Researcher: The target is an Xcc1710-like domain-containing protein from Betaproteobacteria, possibly a single domain of it: MKHGAMKLHLTTAENNNLITGYSQSYIEVNKQRHARNLIVMPQQLILDWDVKNFTELTEQHLSKIAEFNSEVVLLGVGEKHQFLHPKIYQSLAVKGIPVECMTTGAACRTYNILMSEGRNVLAALIL

The starting minibinder is: MEEERERMLSLFKSQLRYLLRLVRNLGGEEAAEAKRAILRMIIYFAQQGDDEMARQMAAFVKEQ

A model of the two together, with the target as the first chain:
């Protein structure tokens, strides 16, 4: 059985990226596992987001995300809630893009919910 | 339990209708703030692990 892994079942739009599972060590998008930090949007999957871990997250990493002009950014920060200095959100804040910080599992579930309702959501997921 | 949950959902739907009316009738920053409030209501329940409430609220918004 999976070690803390979750399989997600959700009705989805057939052409959108769906997070189909997650664990401490991977994010599964469209049934394909990725053992890396990544960014998922309904029509785009970014596998070369160069964040190593949460403590090395910088404003520059989030300023790149701002360029996608999403309605909302879900930032999954790992298994436990962690505080992120408000300065790091600055690029998103000046564009009026809300950022919601949560566990990576919560971000996966929330992404699927918002995506399935047609929202322009971006999930930036750190394992 | 089920009856209380349906009453809560009805209250949230009323608030969502109000916010959606603000989005439709106002412009600029006020409409943007109403849109953000709608999203935060949905996200709050997903963060609490109540995915069903979040999904029902999101579906309601889409239906409007």
């Amino acid at each position: 059985m999976k070690h803390g892994a979750m399989k997600l079942h959700l009705t989805t739009a057939e052409n959108n990226n769906l997070i189909t599972g997650y664990s401490q060590s991977y994010i599964e998008v469209n049934k394909q596992r990725h053992a890396r930090n990544l960014i998922v949007m309904p029509q785009q999957l970014i596998l070369d987001w160069d964040v190593k871990n949460f403590t090395e997250l910088t404003e520059q990493h989030l300023s790149k995300i701002a360029e996608f002009n999403s309605e909302v950014v879900l930032l999954g920060v790992g298994e436990k809630h962690q505080f992120l200095h408000p300065k790091i959100y600055q690029s998103l804040a000046v564009k009026g893009i809300p950022v919601e910080c949560m566990t990576t599992g919560a971000a996966c579930r929330t992404y699927n919910i918002l995506m399935s309702e047609g929202r322009n959501v971006l999930a930036a997921l750190i394992l | 339990m089920e009856e209380e949950r349906e009453r809560m959902l009805s209250l949230f739907k009323s608030q969502l209708r109000y916010l959606l009316r603000l989005v439709r009738n106002l412009g600029g920053e006020e409409a943007a703030e109403a849109k953000r409030a709608i999203l935060r209501m949905i996200i709050y329940f997903a963060q609490q692990g109540d995915d069903e409430m979040a999904r029902q609220m999101a579906a309601f918004v889409k239906e409007q």

Modeller: All structures and binding outcomes here are computational predictions, and none is an experimental measurement.

Researcher: What does Q47V+A54W+K62R do to the binder?

Modeller: It is predicted to weaken binding. Position 47 is in helix 2 and the other two are in helix 3. Neither the starting design nor this mutant docks convincingly, so no contact explains the loss.

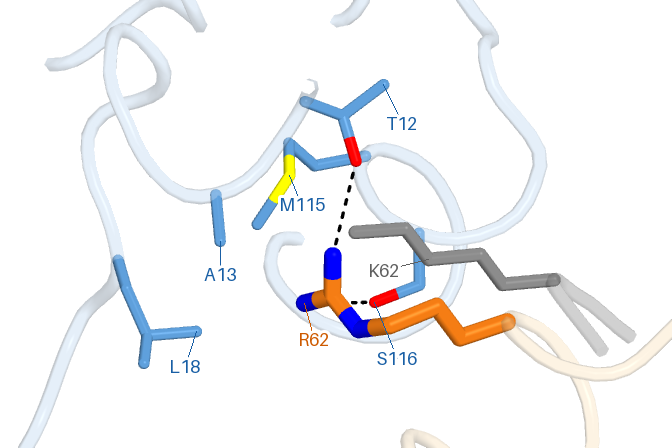
K62R near target M115 and S116, with the old binder overlaid on the new pose; in close-ups, old side chains are gray, new ones orange and target residues blue. Dashes in these pictures mark polar contacts in a single prediction; the description keeps to bonds found in a majority of the models.

Researcher: How about R40H+Q47F+A58I?

Modeller: That is expected to hurt. Helix 2 trades two flexible polar side chains for rings and helix 3 gains a branched hydrophobe, but the binder's placement stays uncertain.

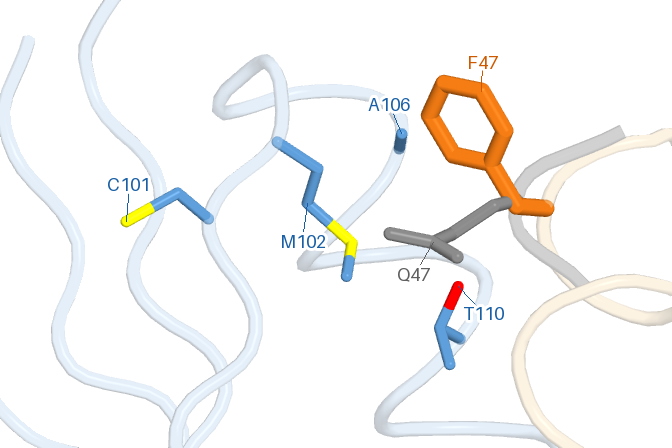
Q47F with target C101, M102, A106 and T110.

Researcher: And A58Y alone?

Modeller: It is predicted to impair binding. A large ring may fit poorly at this alanine site in helix 3, though there is no reliable pose to confirm it.

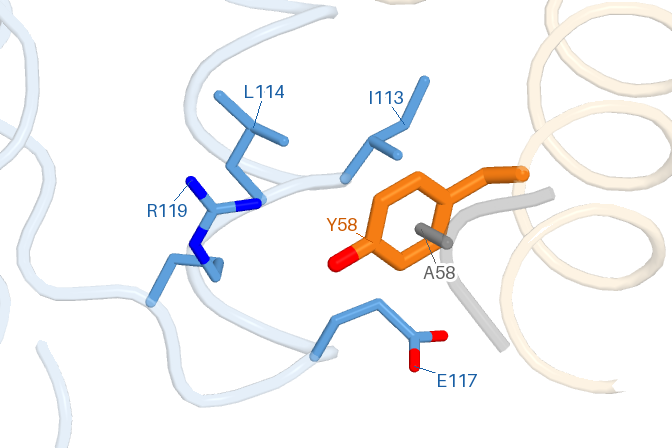
A58Y with target I113, L114, E117 and R119.

Researcher: What about R36G+Q47Y+A58G?

Modeller: This mutant is also expected to hurt. Glycines could destabilize helices 2 and 3, but that inference rests on general chemistry, as the docking remains unresolved.

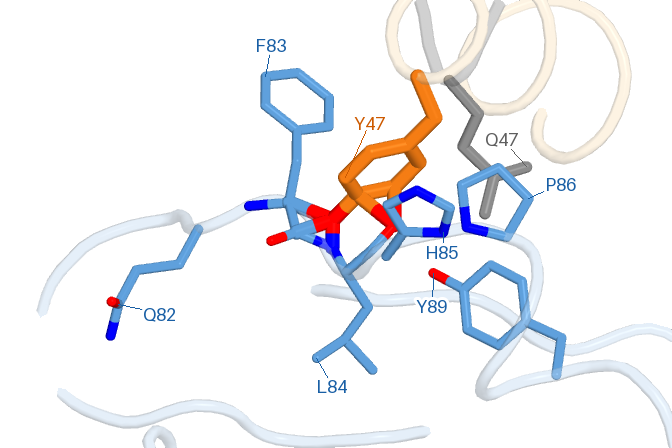
Q47Y near target F83, L84, H85 and Y89, with the old binder overlaid on the new pose.

Researcher: How does R36I+A58L+K62F fare?

Modeller: It is predicted to weaken binding. Two positive charges and an alanine give way to larger or greasier hydrophobic groups, without producing a well-defined interface.

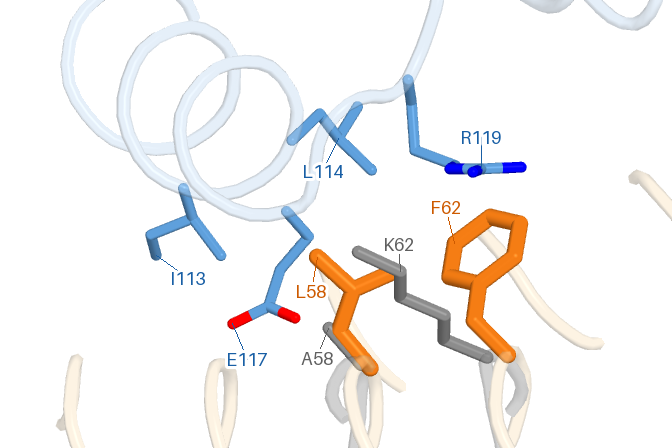
K62F and A58L near target I113, L114, E117 and R119, with the old binder overlaid on the new pose.

Researcher: And R36Y+D51I+K62P?

Modeller: The combination is predicted to impair binding. It removes three charges and puts a proline late in helix 3. With no dependable pose, I cannot single out a cause.

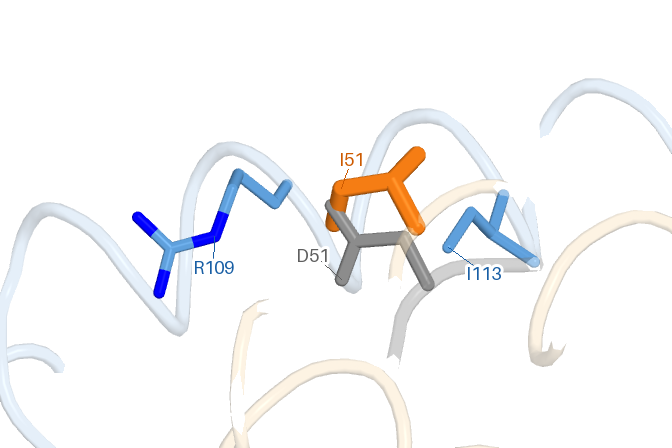
D51I with target R109 and I113.

Researcher: What happens with L39M+A46L+K62E?

Modeller: It is expected to hurt. Two nonpolar side chains change in helix 2 and a charge reverses in helix 3, but no trustworthy contacts show which matters.

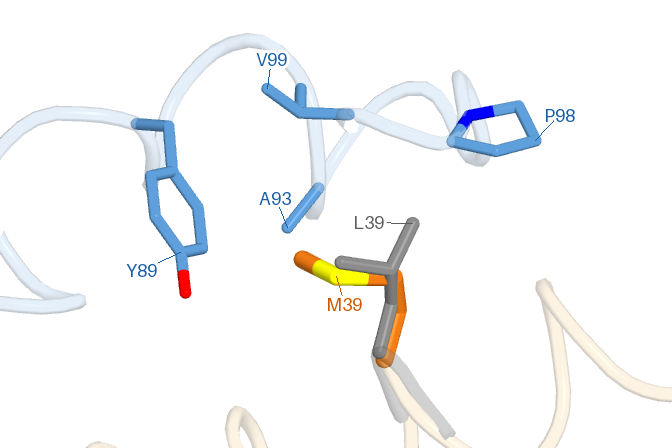
L39M near target Y89, A93, P98 and V99, with the old binder overlaid on the new pose.

Researcher: What about V23I?

Modeller: Predicted binding is essentially unchanged. This conservative swap adds one carbon in helix 1 and leaves the docking unsettled, so it is not kept.

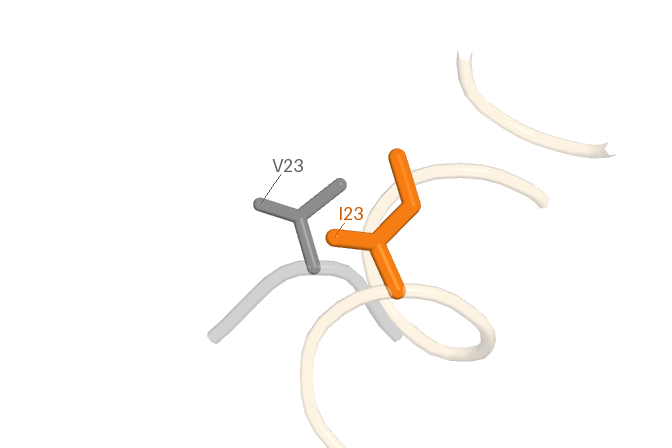
V23I, with no target residue close enough to draw.

Researcher: And A46S?

Modeller: It is expected to make little difference. Adding a hydroxyl in helix 2 does not settle the binder on the target, and the alanine stays.

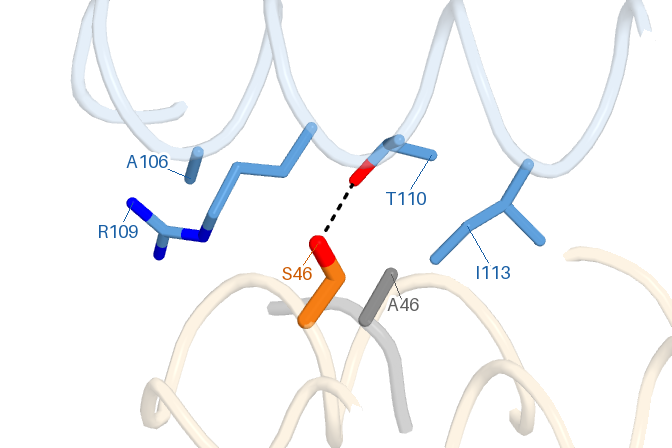
A46S with target A106, R109, T110 and I113.

Researcher: How does R36W+R40N+A59N do?

Modeller: It is predicted to weaken binding. Helix 2 loses two arginines a turn apart, and helix 3 gains an asparagine, which tends to disfavor helices. The pose is too uncertain to say more.

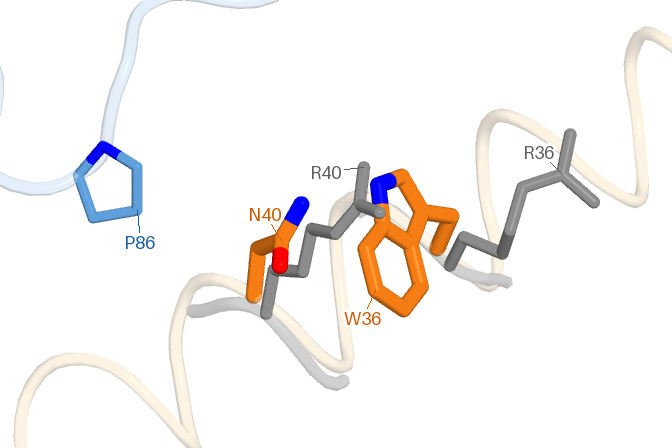
R40N and R36W near target P86, with the old binder overlaid on the new pose.

Researcher: What does A46N do?

Modeller: It is expected to hurt. Since serine is tolerated here, asparagine's larger polar group may be the trouble, but no reliable contacts support that. The starting sequence remains the working design.

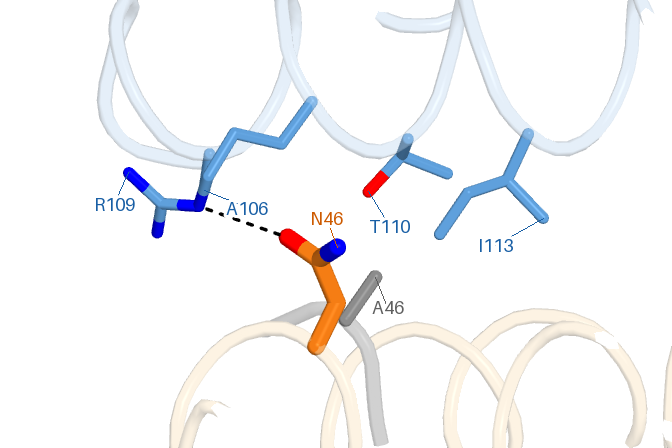
A46N with target A106, R109, T110 and I113.

Researcher: And A32L?

Modeller: It is predicted to improve binding greatly, and the binder now takes a well-defined pose. The new leucine in helix 2 lies against the target's A93, at a helix end, and G96, I97 and P98 in the following loop. That surface is largely nonpolar, and leucine probably provides an anchor that alanine is too short to supply. This mutant becomes the working design.

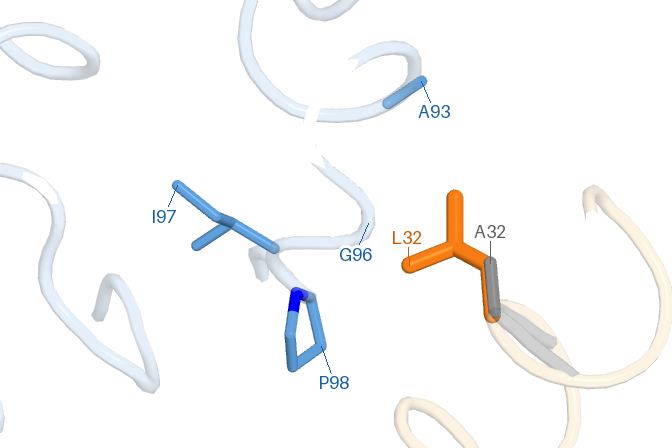
A32L with target A93, G96, I97 and P98, with the old binder overlaid on the new pose.

Researcher: What does D51L do on that background?

Modeller: It is predicted to impair binding. The binder's D51, in helix 3, forms a salt bridge with target R109 and rests against target I113. Leucine keeps only packing against R109. Binder Q47 gains a hydrogen bond to target T103, but that apparently cannot offset the loss. A carboxylate seems the better partner for this arginine, so D51 stays.

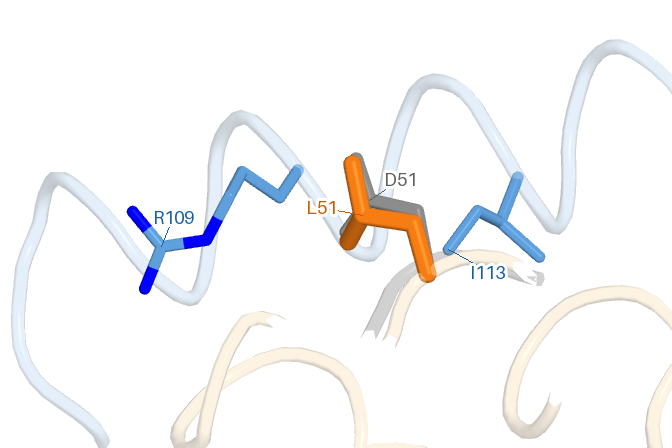
D51L with target R109 and I113.

Researcher: How about R55H+A59R+K62R?

Modeller: Together they are predicted to strengthen binding. All three lie in helix 3. Before, the binder's R55 only grazes target I113 and E117, and its A59 only grazes E117. Now H55 sits against I113 and hydrogen-bonds to E117, while R59 lies along E117 and forms a salt bridge with it. R62 keeps the lysine's hydrogen bond to the E117 backbone and adds a salt bridge too. Binder A58 also settles against that glutamate.

Surrounding an acidic side chain with positive charges and hydrogen-bond donors plausibly explains the gain, though no one mutation can take the credit. All three enter the working design.

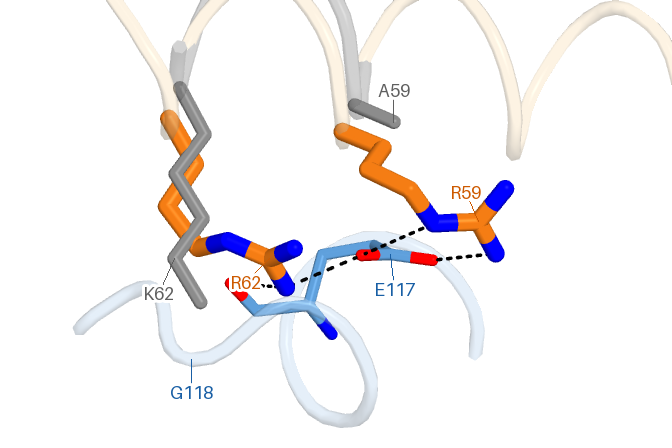
K62R and A59R with target E117 and G118.

Researcher: What about R36G+A58S+V61L?

Modeller: It is predicted to weaken binding severely, and the defined pose is lost. In the working design, R36 in helix 2 leans on target P98. In helix 3, A58 lies against target E117 and V61 just brushes target R119. Glycine removes a contacting side chain and may loosen its helix, while serine makes a close contact more polar. Either could contribute, and the leucine cannot be excluded.

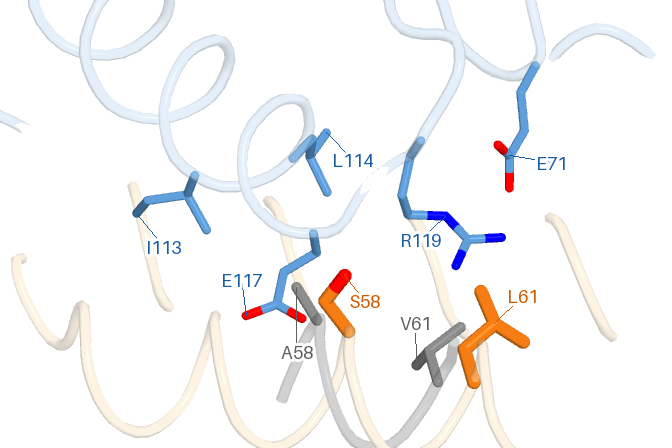
A58S and V61L with target I113, L114, E117 and R119.

Researcher: And L32Y+R36N+I42P?

Modeller: That is expected to hurt a great deal, again leaving no reliable pose. All three are in helix 2, where L32 covers the target patch from A93 to P98, R36 touches target P98, and I42 lightly meets target T110 and L114. A mid-helix proline breaks backbone hydrogen bonding, making it a likely culprit, and asparagine lacks arginine's reach. The tyrosine cannot be judged separately here.

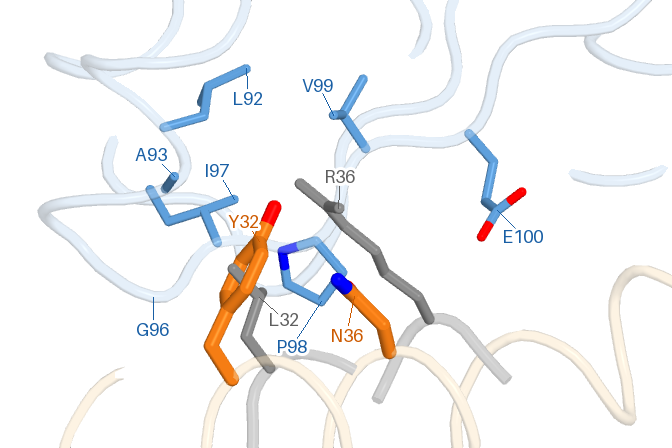
L32Y and R36N with target A93, G96, I97, P98 and E100.

Researcher: How does K35M+R59A+V61K fare?

Modeller: It is predicted to impair binding. In helix 2, methionine keeps K35's packing on target P98 but cannot make its hydrogen bond to the backbone of target G96. In helix 3, A59 loses the salt bridge and only skims target E117 and R119. Position 61 has little contact with R119 as either valine or lysine.

Elsewhere, binder D51 leaves target I113 and binder R62 loses its hydrogen bond to the E117 backbone. A new bond from the binder's A58 backbone to R119 apparently does not compensate for the polar contacts lost from both helices. The working design stands.

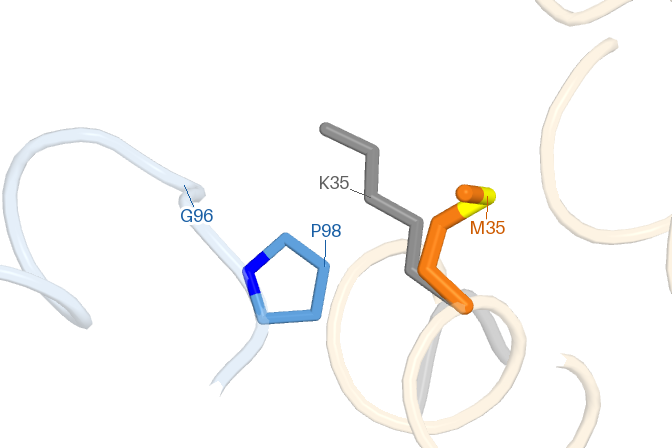
K35M with target G96 and P98.

Researcher: What does E30P do?

Modeller: It is predicted to leave binding about the same. Neither residue makes a lasting contact with the target, and the site is near the start of helix 2, where proline is usually easier to accommodate. It is not carried forward.

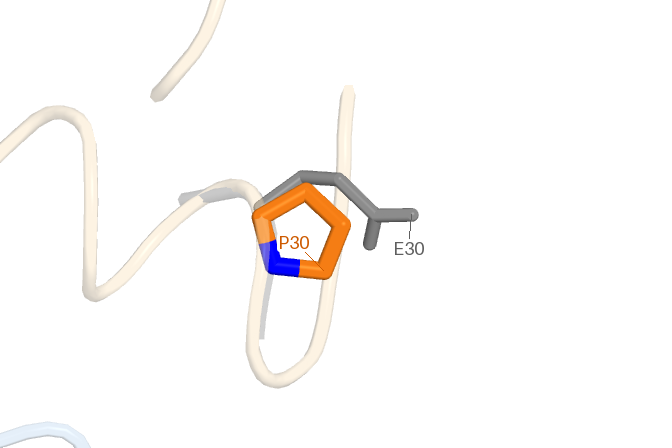
E30P, with no target residue close enough to draw.

Researcher: What about L32Y+A46V+Q47I?

Modeller: This mutant is predicted to improve binding. In helix 2, Y32 keeps the leucine's contacts with target A93, G96, I97 and P98 and adds a hydrogen bond to the I97 backbone. A46 touches target T110 and makes a backbone hydrogen bond to target R109, whereas V46 packs against both without that bond. Q47 rests on target A106, but I47 only brushes A106 and R109. Binder R36 also gains a hydrogen bond to target Y89, and binder L39 now meets target P98.

Tyrosine's mix of ring and hydroxyl and valine's extra bulk may both contribute, but their effects are not separated. Tyrosine is evidently compatible with this site, which suggests that the failure of L32Y+R36N+I42P involves its companions. All three mutations are kept.

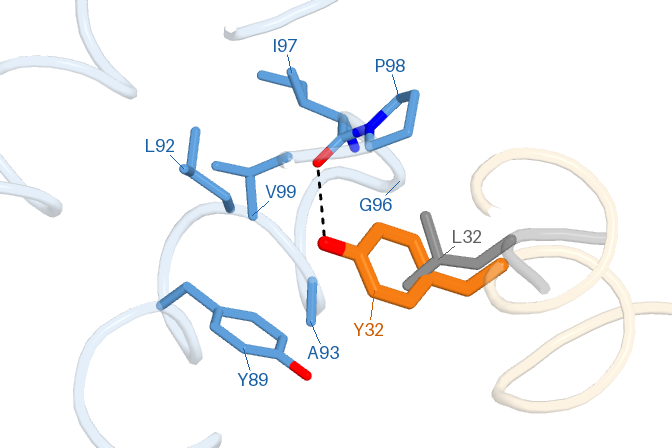
L32Y with target Y89, A93, G96, I97 and P98.

Researcher: Which design comes out best overall?

Modeller: That one, with a confidently modelled interface and far stronger predicted binding than the start. Relative to the starting sequence, it carries A32Y+A46V+Q47I+R55H+A59R+K62R: MEEERERMLSLFKSQLRYLLRLVRNLGGEEAYEAKRAILRMIIYFVIQGDDEMAHQMARFVREQ

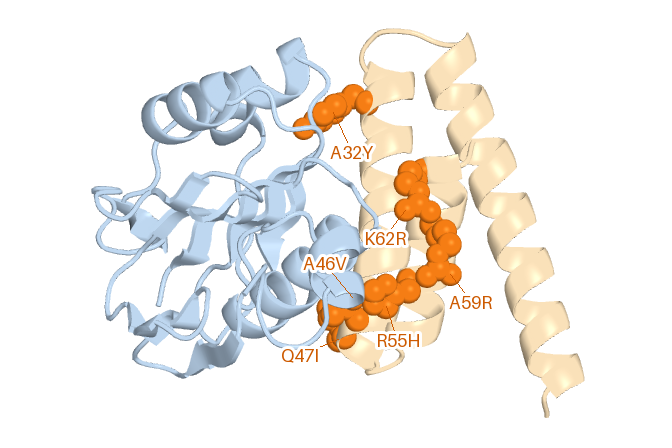
The whole final complex, with the target pale blue, the binder pale orange and the side chains that differ from the start as orange spheres.

Researcher: What does this target want from a binder?

Modeller: The predictions favor an interface carried by binder helices 2 and 3. Position 32 needs a sizeable hydrophobic or aromatic side chain for the target patch from A93 to P98, the clearest gain from a single mutation. Nearby, long basic residues fit: K35 reaches the backbone of target G96, R36 hydrogen-bonds to target Y89 and the V99 backbone, and R36 and R40 both pair with target E100.

In the middle, the models favor nonpolar side chains. Binder L39 and I43 cover the target's strand surface at V72, L74, E100 and M102, while binder I42 and V46 meet the target helix bearing R109, T110 and L114.

On helix 3, binder D51, A54 and H55 lie against target I113. Aspartate is preferred to leucine at 51, although its salt bridge to target R109 is not evident in the final model. Target E117 calls for a hydrogen-bond donor at 55, arginines at 59 and 62, and probably a small alanine at 58.

The predictions argue against A46N, A58Y and D51L individually. Less certainly, because these come in combinations, they discourage replacing R36, stripping the charges from K35 and R59, and putting glycine or proline in the middle of the contacting helices.